Side-chain substitutions in a minibinder against an Smr domain-containing protein

The target is an Smr domain-containing protein from Bacillota, or possibly one domain of it.

Target sequence: MTEYRHGSVVELDIHGETRESAMHLLTHWLSHTPADVQEVRVIHGCHGGTVLRDMVRRQLKHPRIASKLITLNPGETRLILKKG

Starting binder sequence: SREEKEQLIEDFYDSIADLLEDGENMIERHAIQQVKSARKLLALAKRLGSRRLVRKVRRLIRMAKRFIRKARRKRAAQ

This is the structural model for those sequences.
């Protein structure tokens, strides 16, 4: 999983991870994320399959997540975080 | 391709409908944004000539508007 941060937005690229590994990495990351991170952009892709996308959008649950924002970019999902 | 565009609409519907029904991971401001995105997909569904997809996107818009009204009533009652 690749991480890039710009301001209060963190980009997490899980492309290429297995579903189980990505869920574990995301859950762990969300549990340890700095309080000043407001948004996570999860890059999961859209052309090679839907398993990661469906995990992020439909299966991932974490108390830090306030909202999931789905845009017209099918390769990403944005997680809006609760203030820490 | 046409098939990719149809799949985009289907995937958008499936993802958003689940969030609106569950409600746990959706807030009013984002539901409003989803209506805006859905209107763009409605225009696409019409250009594709797919009555089935037009009906699906209209249903999604109705679901999102219902969520927004419910959220506003809950906030007004506080």
């Amino acid at each position: 999983m690749t991480e890039y941060r710009h301001g209060s937005v963190v980009e997490l690229d899980i492309h290429g991870e297995t579903r189980e590994s990505a869920m574990h990495l995301l859950t762990h990351w969300l549990s340890h994320t700095p309080a000043d991170v407001q948004e996570v952009r999860v890059i999961h892709g859209c052309h090679g399959g839907t398993v990661l996308r469906d995990m992020v959008r439909r299966q991932l649950k974490h108390p830090r997540i306030a909202s999931k924002l789905i845009t017209l970019n099918p390769g990403e999902t944005r997680l809006i975080l609760k203030k820490g | 391709s046409r098939e990719e565009k149809e799949q985009l609409i289907e995937d958008f519907y499936d993802s958003i409908a689940d969030l609106l029904e569950d409600g746990e991971n959706m807030i009013e401001r984002h539901a409003i944004q989803q209506v805006k995105s859905a209107r763009k997909l409605l225009a696409l569904a019409k250009r594709l000539g797919s009555r089935r997809l037009v009906r699906k996107v209209r249903r999604l818009i109705r679901m999102a508007k219902r969520f927004i009204r419910k959220a506003r009533r809950k906030r007004a009652a506080q």

All structures and effects on binding described here are computed predictions, plausible but never measured.

The first variant is D11L/D22E, both in the binder's first helix. D11 lies against target R53 and forms a salt bridge with it, while D22 has no consistent partner. The modelled interface deteriorates, and the starting design remains the parent. The variant cannot be placed reliably on the target. Removing the charge that pairs with R53 is a likely cause, although the two substitutions are not tested separately.

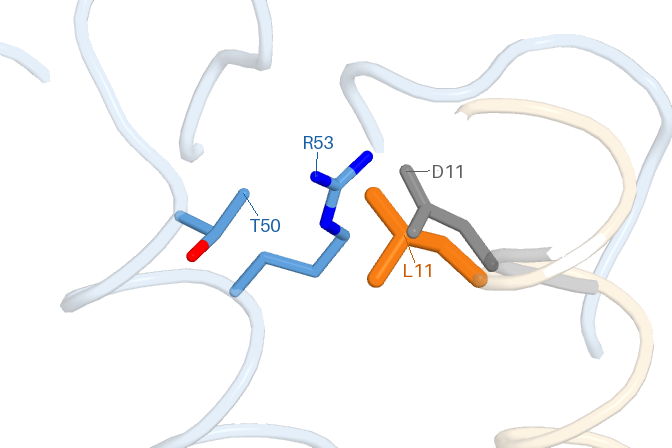
Binder D11L beside target T50 and R53, with the old side chain gray, the new one orange and the target's residues blue. The close-ups each come from a single predicted structure, whose polar contacts are dashed; the discussion ignores those that don't recur across predictions.

I27Q changes the loop between the binder's first two helices, where the isoleucine rests on target S67. The calculation favors this variant, and it becomes the parent. Q27 lies against target A66 and hydrogen-bonds to S67 through its backbone. Elsewhere, binder Q34 reaches target L69, while binder N25 loses its backbone bond to S67 and binder S37 leaves target L72. The benefit may come from a small repositioning rather than from the amide itself.

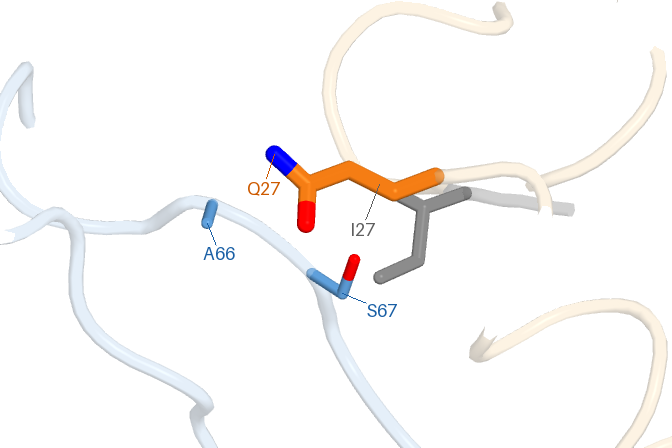
Binder I27Q with target A66 and S67.

In the second helix, H30I replaces a histidine that hydrogen-bonds to target S67 and sits against S67, L69 and I80. The modelled interface improves greatly, and the substitution is carried forward. Isoleucine touches the same strand residues without the hydrogen bond. Binder N25 regains its backbone bond to S67, binder Q27 settles against S67, and binder Q34 shifts from target L69 to I70. A compact, branched side chain probably fits this largely nonpolar patch better than an imidazole ring.

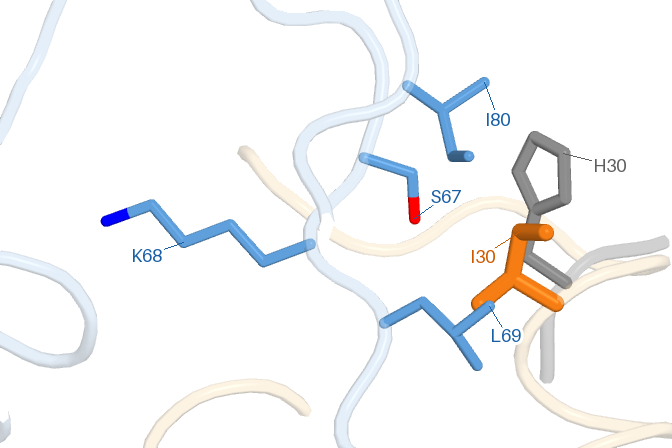
Binder H30I with target S67, L69 and I80.

N25Y alters a loop residue that leans on target K68 and uses its backbone to hydrogen-bond with target S67 and the K68 backbone. It is expected to help and joins the parent, which now carries N25Y/I27Q/H30I. Tyrosine preserves those interactions, lies against target K61 and I65, and hydrogen-bonds to the backbone of target H62. The ring presumably covers nonpolar surface beyond the reach of asparagine while delivering its hydroxyl to a polar partner.

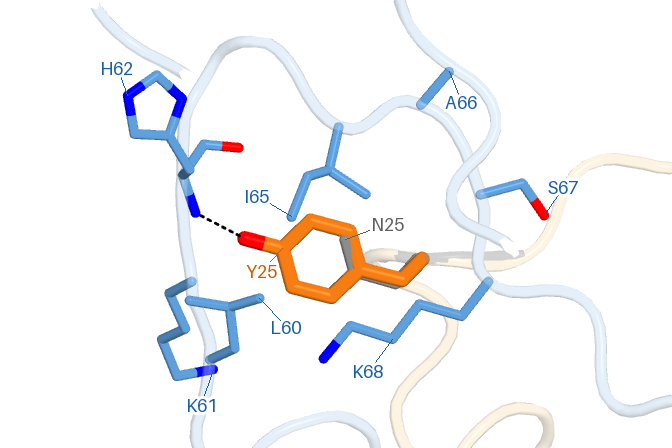
Binder N25Y with target K61, H62, I65, S67 and K68.

L8F enlarges a first-helix leucine that touches target P74. The prediction is essentially unchanged, so the parent stays. Phenylalanine reaches target L72 as well as P74, but binder F12 loses L72, and hydrogen bonds from binder Q27 to target S67 and from binder Q34 to target I70 disappear. The gains and losses appear to cancel.

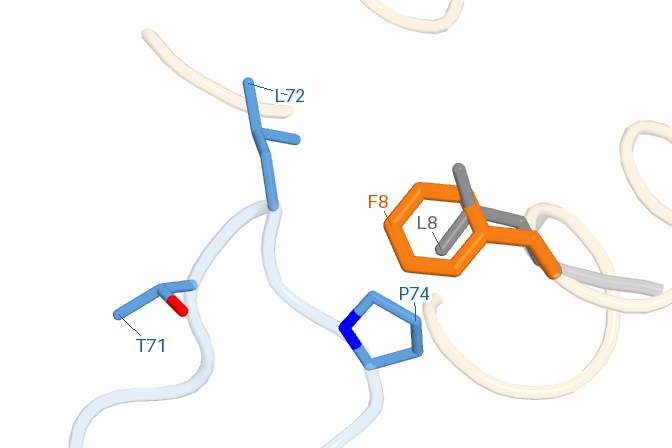
Binder L8F with target T71, L72 and P74.

Farther along that helix, I16F replaces an isoleucine resting on target I70. The calculation has no clear preference, and the parent is retained. The phenylalanine only grazes I70, which suggests that the ring is accommodated without burying more of the target.

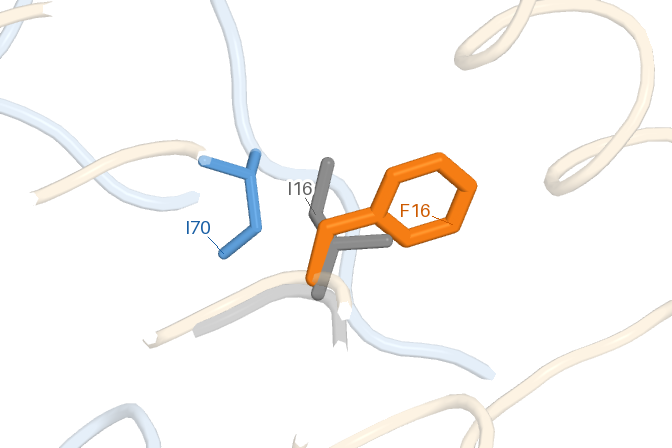
Binder I16F with target I70.

S15A removes the hydroxyl from a first-helix serine that hydrogen-bonds to target R57 and touches target I70. The modelled interface holds about level, and the substitution is not kept. Alanine maintains the I70 contact alone. The hydrogen bond seems to contribute little, as is common where water can satisfy both partners.

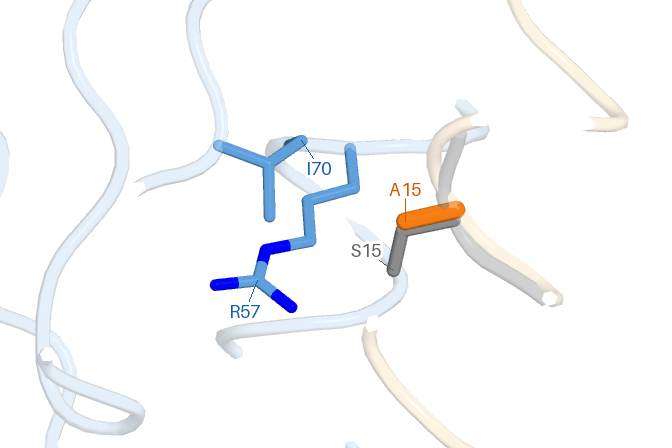
Binder S15A with target R57 and I70.

Y25E puts a carboxylate in place of the loop tyrosine, which lies against target K61, I65 and K68 and hydrogen-bonds with H62, S67 and K68. The calculation strongly disfavors it, and the parent keeps Y25. Glutamate merely brushes target A66 and S67, and binder Q34 loses its bond to the target I70 backbone. Nearby lysines might seem to invite an acid, but charge apparently cannot replace the fit of the ring.

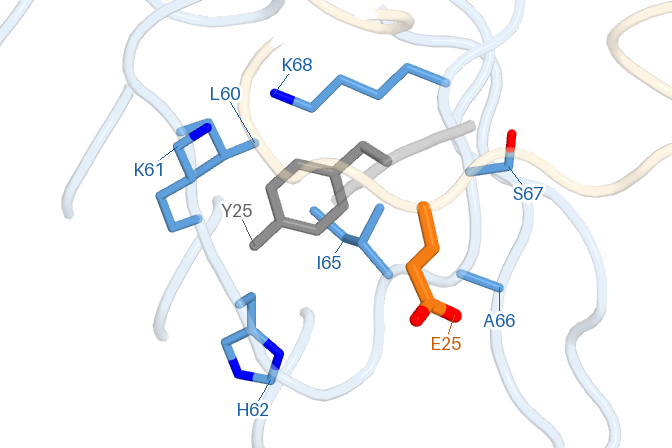
Binder Y25E with target K61, H62, I65, S67 and K68.

F12L/Y25R changes that same tyrosine together with a first-helix phenylalanine that covers target I70 and L72. The modelled interface deteriorates sharply, and the variant is dropped. No dependable binding arrangement emerges, so there are no new contacts to interpret. Losing aromatic packing at two separate sites may be responsible, but the damage cannot be divided between them.

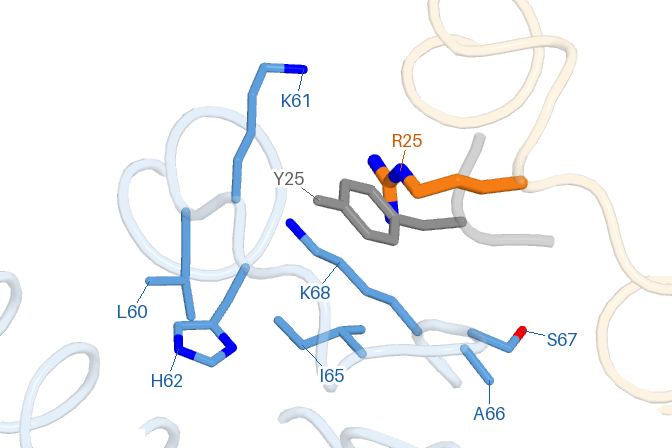
Binder Y25R near target K61, H62, I65 and K68, with the variant laid onto the parent's pose.

M26L exchanges a loop methionine that only skims target A66, S67 and K68. It is expected to make little difference, and the parent stands. Leucine skims the same residues, consistent with one medium-sized nonpolar side chain standing in for another.

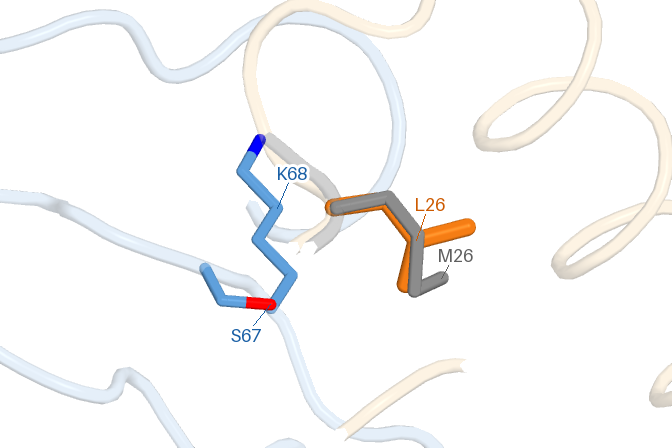
Binder M26L with target S67 and K68.

Near the start of the first helix, E4K reverses the charge of a residue in marginal contact with target H47. The calculation is indifferent, and E4 stays. Lysine finds no lasting partner on the target, so this position is probably too peripheral for its charge to matter.

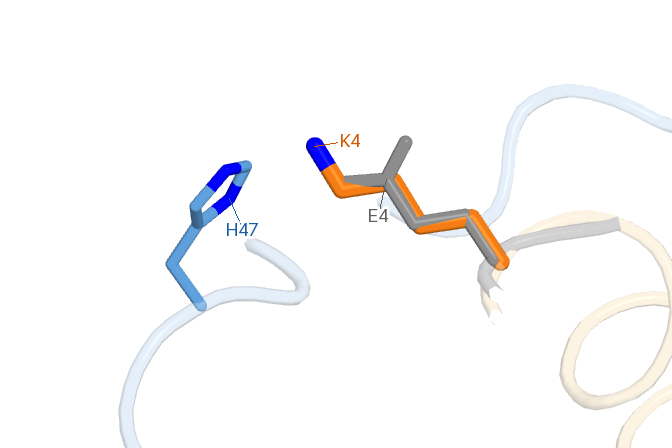
Binder E4K with target H47.

R29K replaces a second-helix arginine that just reaches target I80. The modelled interface is about as good as before, and the parent is unchanged. Lysine makes no regular contact with the target, implying that the arginine's glancing touch adds little.

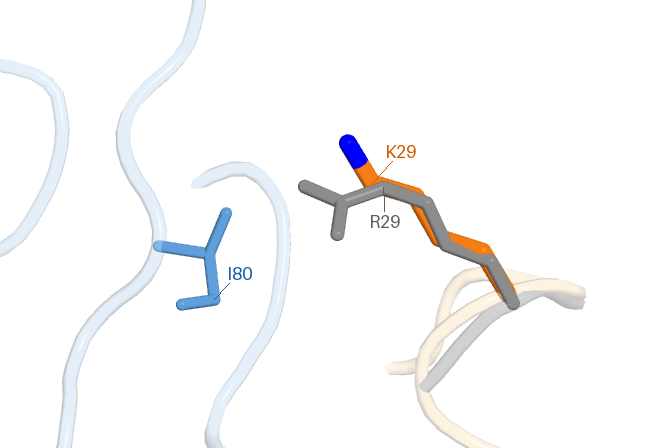
Binder R29K with target I80.

E24N neutralizes a loop glutamate that forms a salt bridge with target K61 in the parent. The predicted effect is negligible, and the substitution is left behind. Asparagine gives up the bridge and only brushes target A66. An ion pair between flexible side chains may gain little over their separate interactions with water.

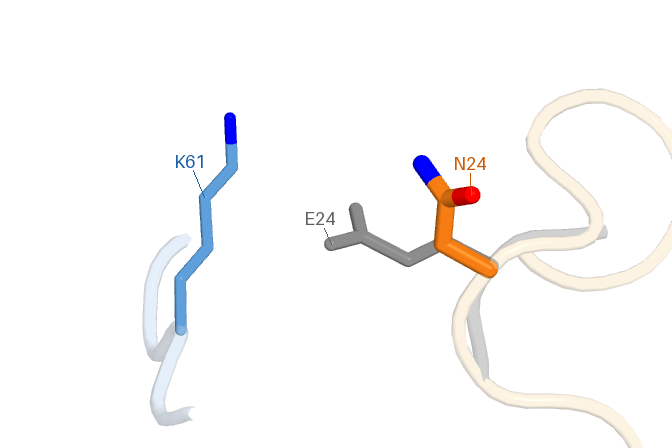
Binder E24N with target K61.

M26N places a short polar side chain where methionine lightly touches target A66, S67 and K68. This is expected to hurt considerably, so M26 remains. Asparagine has no stable target contact, and its binder neighbors shift: Y25 trades its backbone bond to S67 for simple packing, and Q27 leaves A66. Binder S15 also loses target I70. Since leucine is tolerated, a nonpolar residue here may support the shape of the loop despite hardly meeting the target.

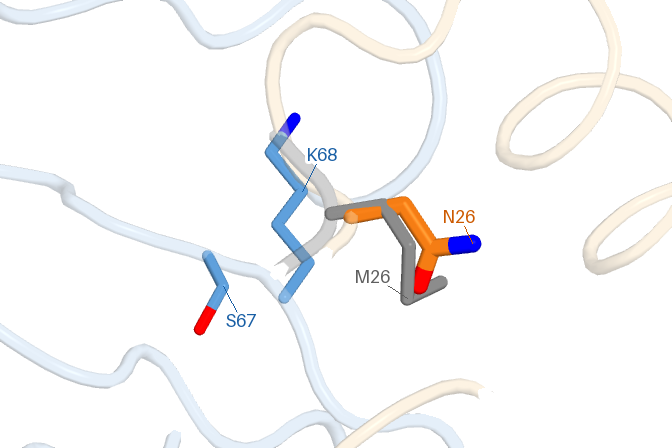
Binder M26N with target S67 and K68.

Y25I substitutes a branched aliphatic side chain for the ring that spans target K61, I65 and K68 and bonds to the H62 backbone. The variant is heavily disfavored and is discarded. Isoleucine touches target A66 and keeps the backbone bond to S67, but loses the tyrosine's other interactions. Hydrophobicity alone seems insufficient, and the length, flat shape and hydroxyl of tyrosine may all contribute.

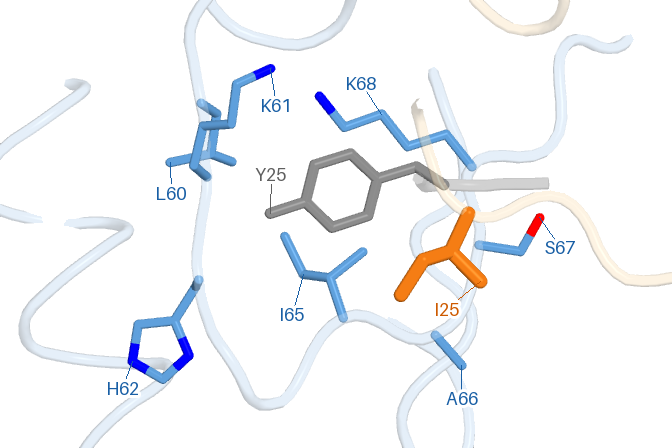
Binder Y25I with target K61, H62, I65, A66, S67 and K68.

I16V/Q27I trims the first-helix residue on target I70 and restores the original isoleucine in the loop, where glutamine touches target A66 and S67 and makes a backbone bond to S67. The modelled interface improves, and this variant becomes the parent. V16 still meets I70, while I27 retains only packing against S67. These contacts do not explain the gain, and neither substitution can be credited alone. Glutamine was favored before Y25 and I30 were present, so the preference at position 27 may depend on its neighbors.

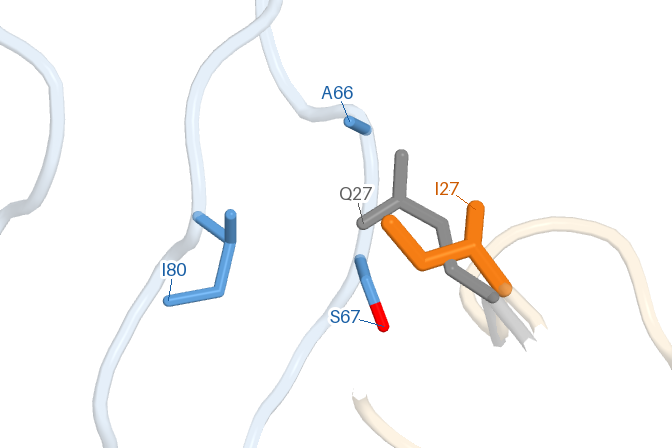
Binder Q27I with target A66, S67 and I80.

I30T/K70R changes the isoleucine against target S67, L69 and I80, along with binder K70, a third-helix residue with no persistent target contact. The calculation rates the pair about level with the parent, and neither is adopted. Threonine touches S67 and L69 and hydrogen-bonds to S67, but misses I80, and binder Q34 loses its bond to target I70. Binder R70 finds no partner either. Threonine shares isoleucine's beta-branched shape, so fit may matter more at position 30 than strict hydrophobicity.

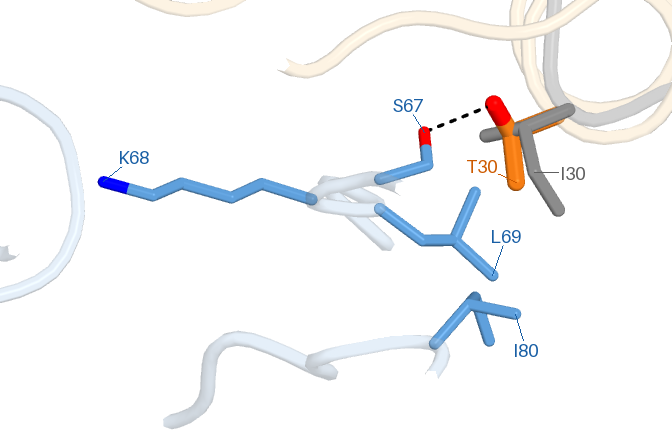
Binder I30T with target S67, L69 and I80.

L8F/R29L combines substitutions at the leucine on target P74 and the arginine at the edge of target I80. The modelled interface deteriorates markedly, leaving the parent in place. F8 moves onto target I70 and L72, binder F12 loses L72, and the salt bridge from binder D18 to target R58 breaks. L29 does not engage the target. The new ring may crowd F12, but L8F alone was neutral in an earlier parent and R29L is never tested alone, so the cause is uncertain.

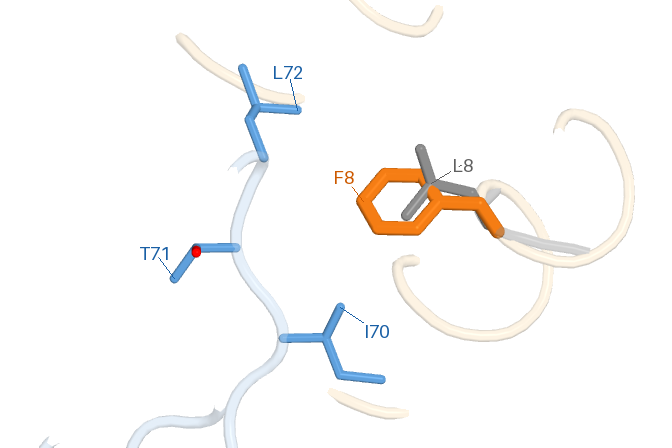
Binder L8F near target I70, T71 and L72, with the parent laid onto the variant's pose.

Q34F replaces a second-helix glutamine that lies against target I70 and hydrogen-bonds to its backbone. It is expected to hurt badly and is not carried forward. The calculation finds no convincing position for this binder. Phenylalanine cannot supply the hydrogen bond, but other variants lose that bond at little cost, so the bulk of the ring is probably part of the problem.

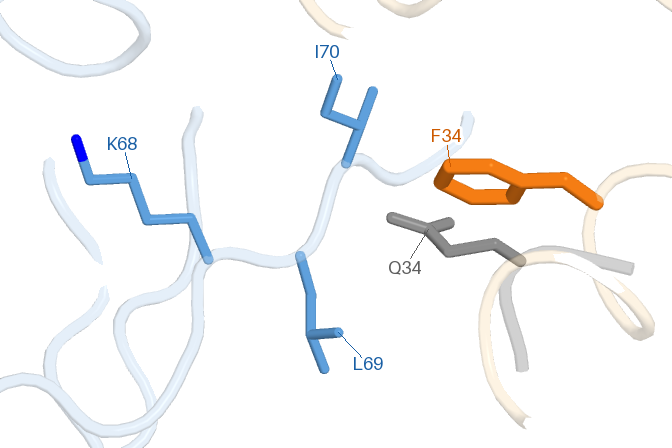
Binder Q34F with target K68, L69 and I70.

The best design overall is the parent produced by I16V/Q27I. With position 27 back at isoleucine, it differs from the start by I16V/N25Y/H30I. The calculation favors it over the starting design by a wide margin and predicts its interface with confidence.

Final binder sequence: SREEKEQLIEDFYDSVADLLEDGEYMIERIAIQQVKSARKLLALAKRLGSRRLVRKVRRLIRMAKRFIRKARRKRAAQ

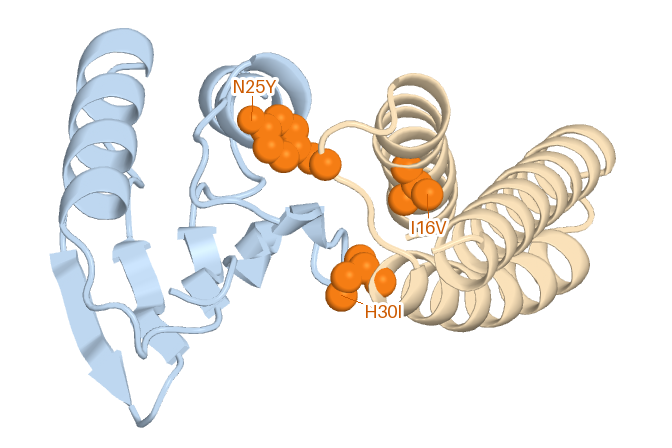
The whole final complex, with the target pale blue, the binder pale orange and the side chains changed by I16V/N25Y/H30I as orange spheres.

The predictions favor a binder that follows the target's A66 to L69 strand and covers the loops on either side. The clearest preferences are tyrosine at binder position 25, reaching target K61, H62 and I65 while its backbone pairs with the strand, and a compact, branched residue at position 30, against target S67, L69 and I80. Binder Q34 meets the backbone of target I70, and binder L8, F12, V16, L19 and L41 provide nonpolar cover for target I70, L72 and P74. Methionine or leucine suits binder position 26, perhaps by supporting the loop.

Among the polar contacts, binder D11 and D18 pair with target R53 and R58 and seem worth keeping, although neither is tested alone. The hydroxyl of binder S15 and the charge of binder E24 appear dispensable. The predictions argue against replacing binder Y25 with an acidic or aliphatic residue, placing asparagine at position 26 or putting phenylalanine at position 34, and they show no benefit from phenylalanine at positions 8 or 16.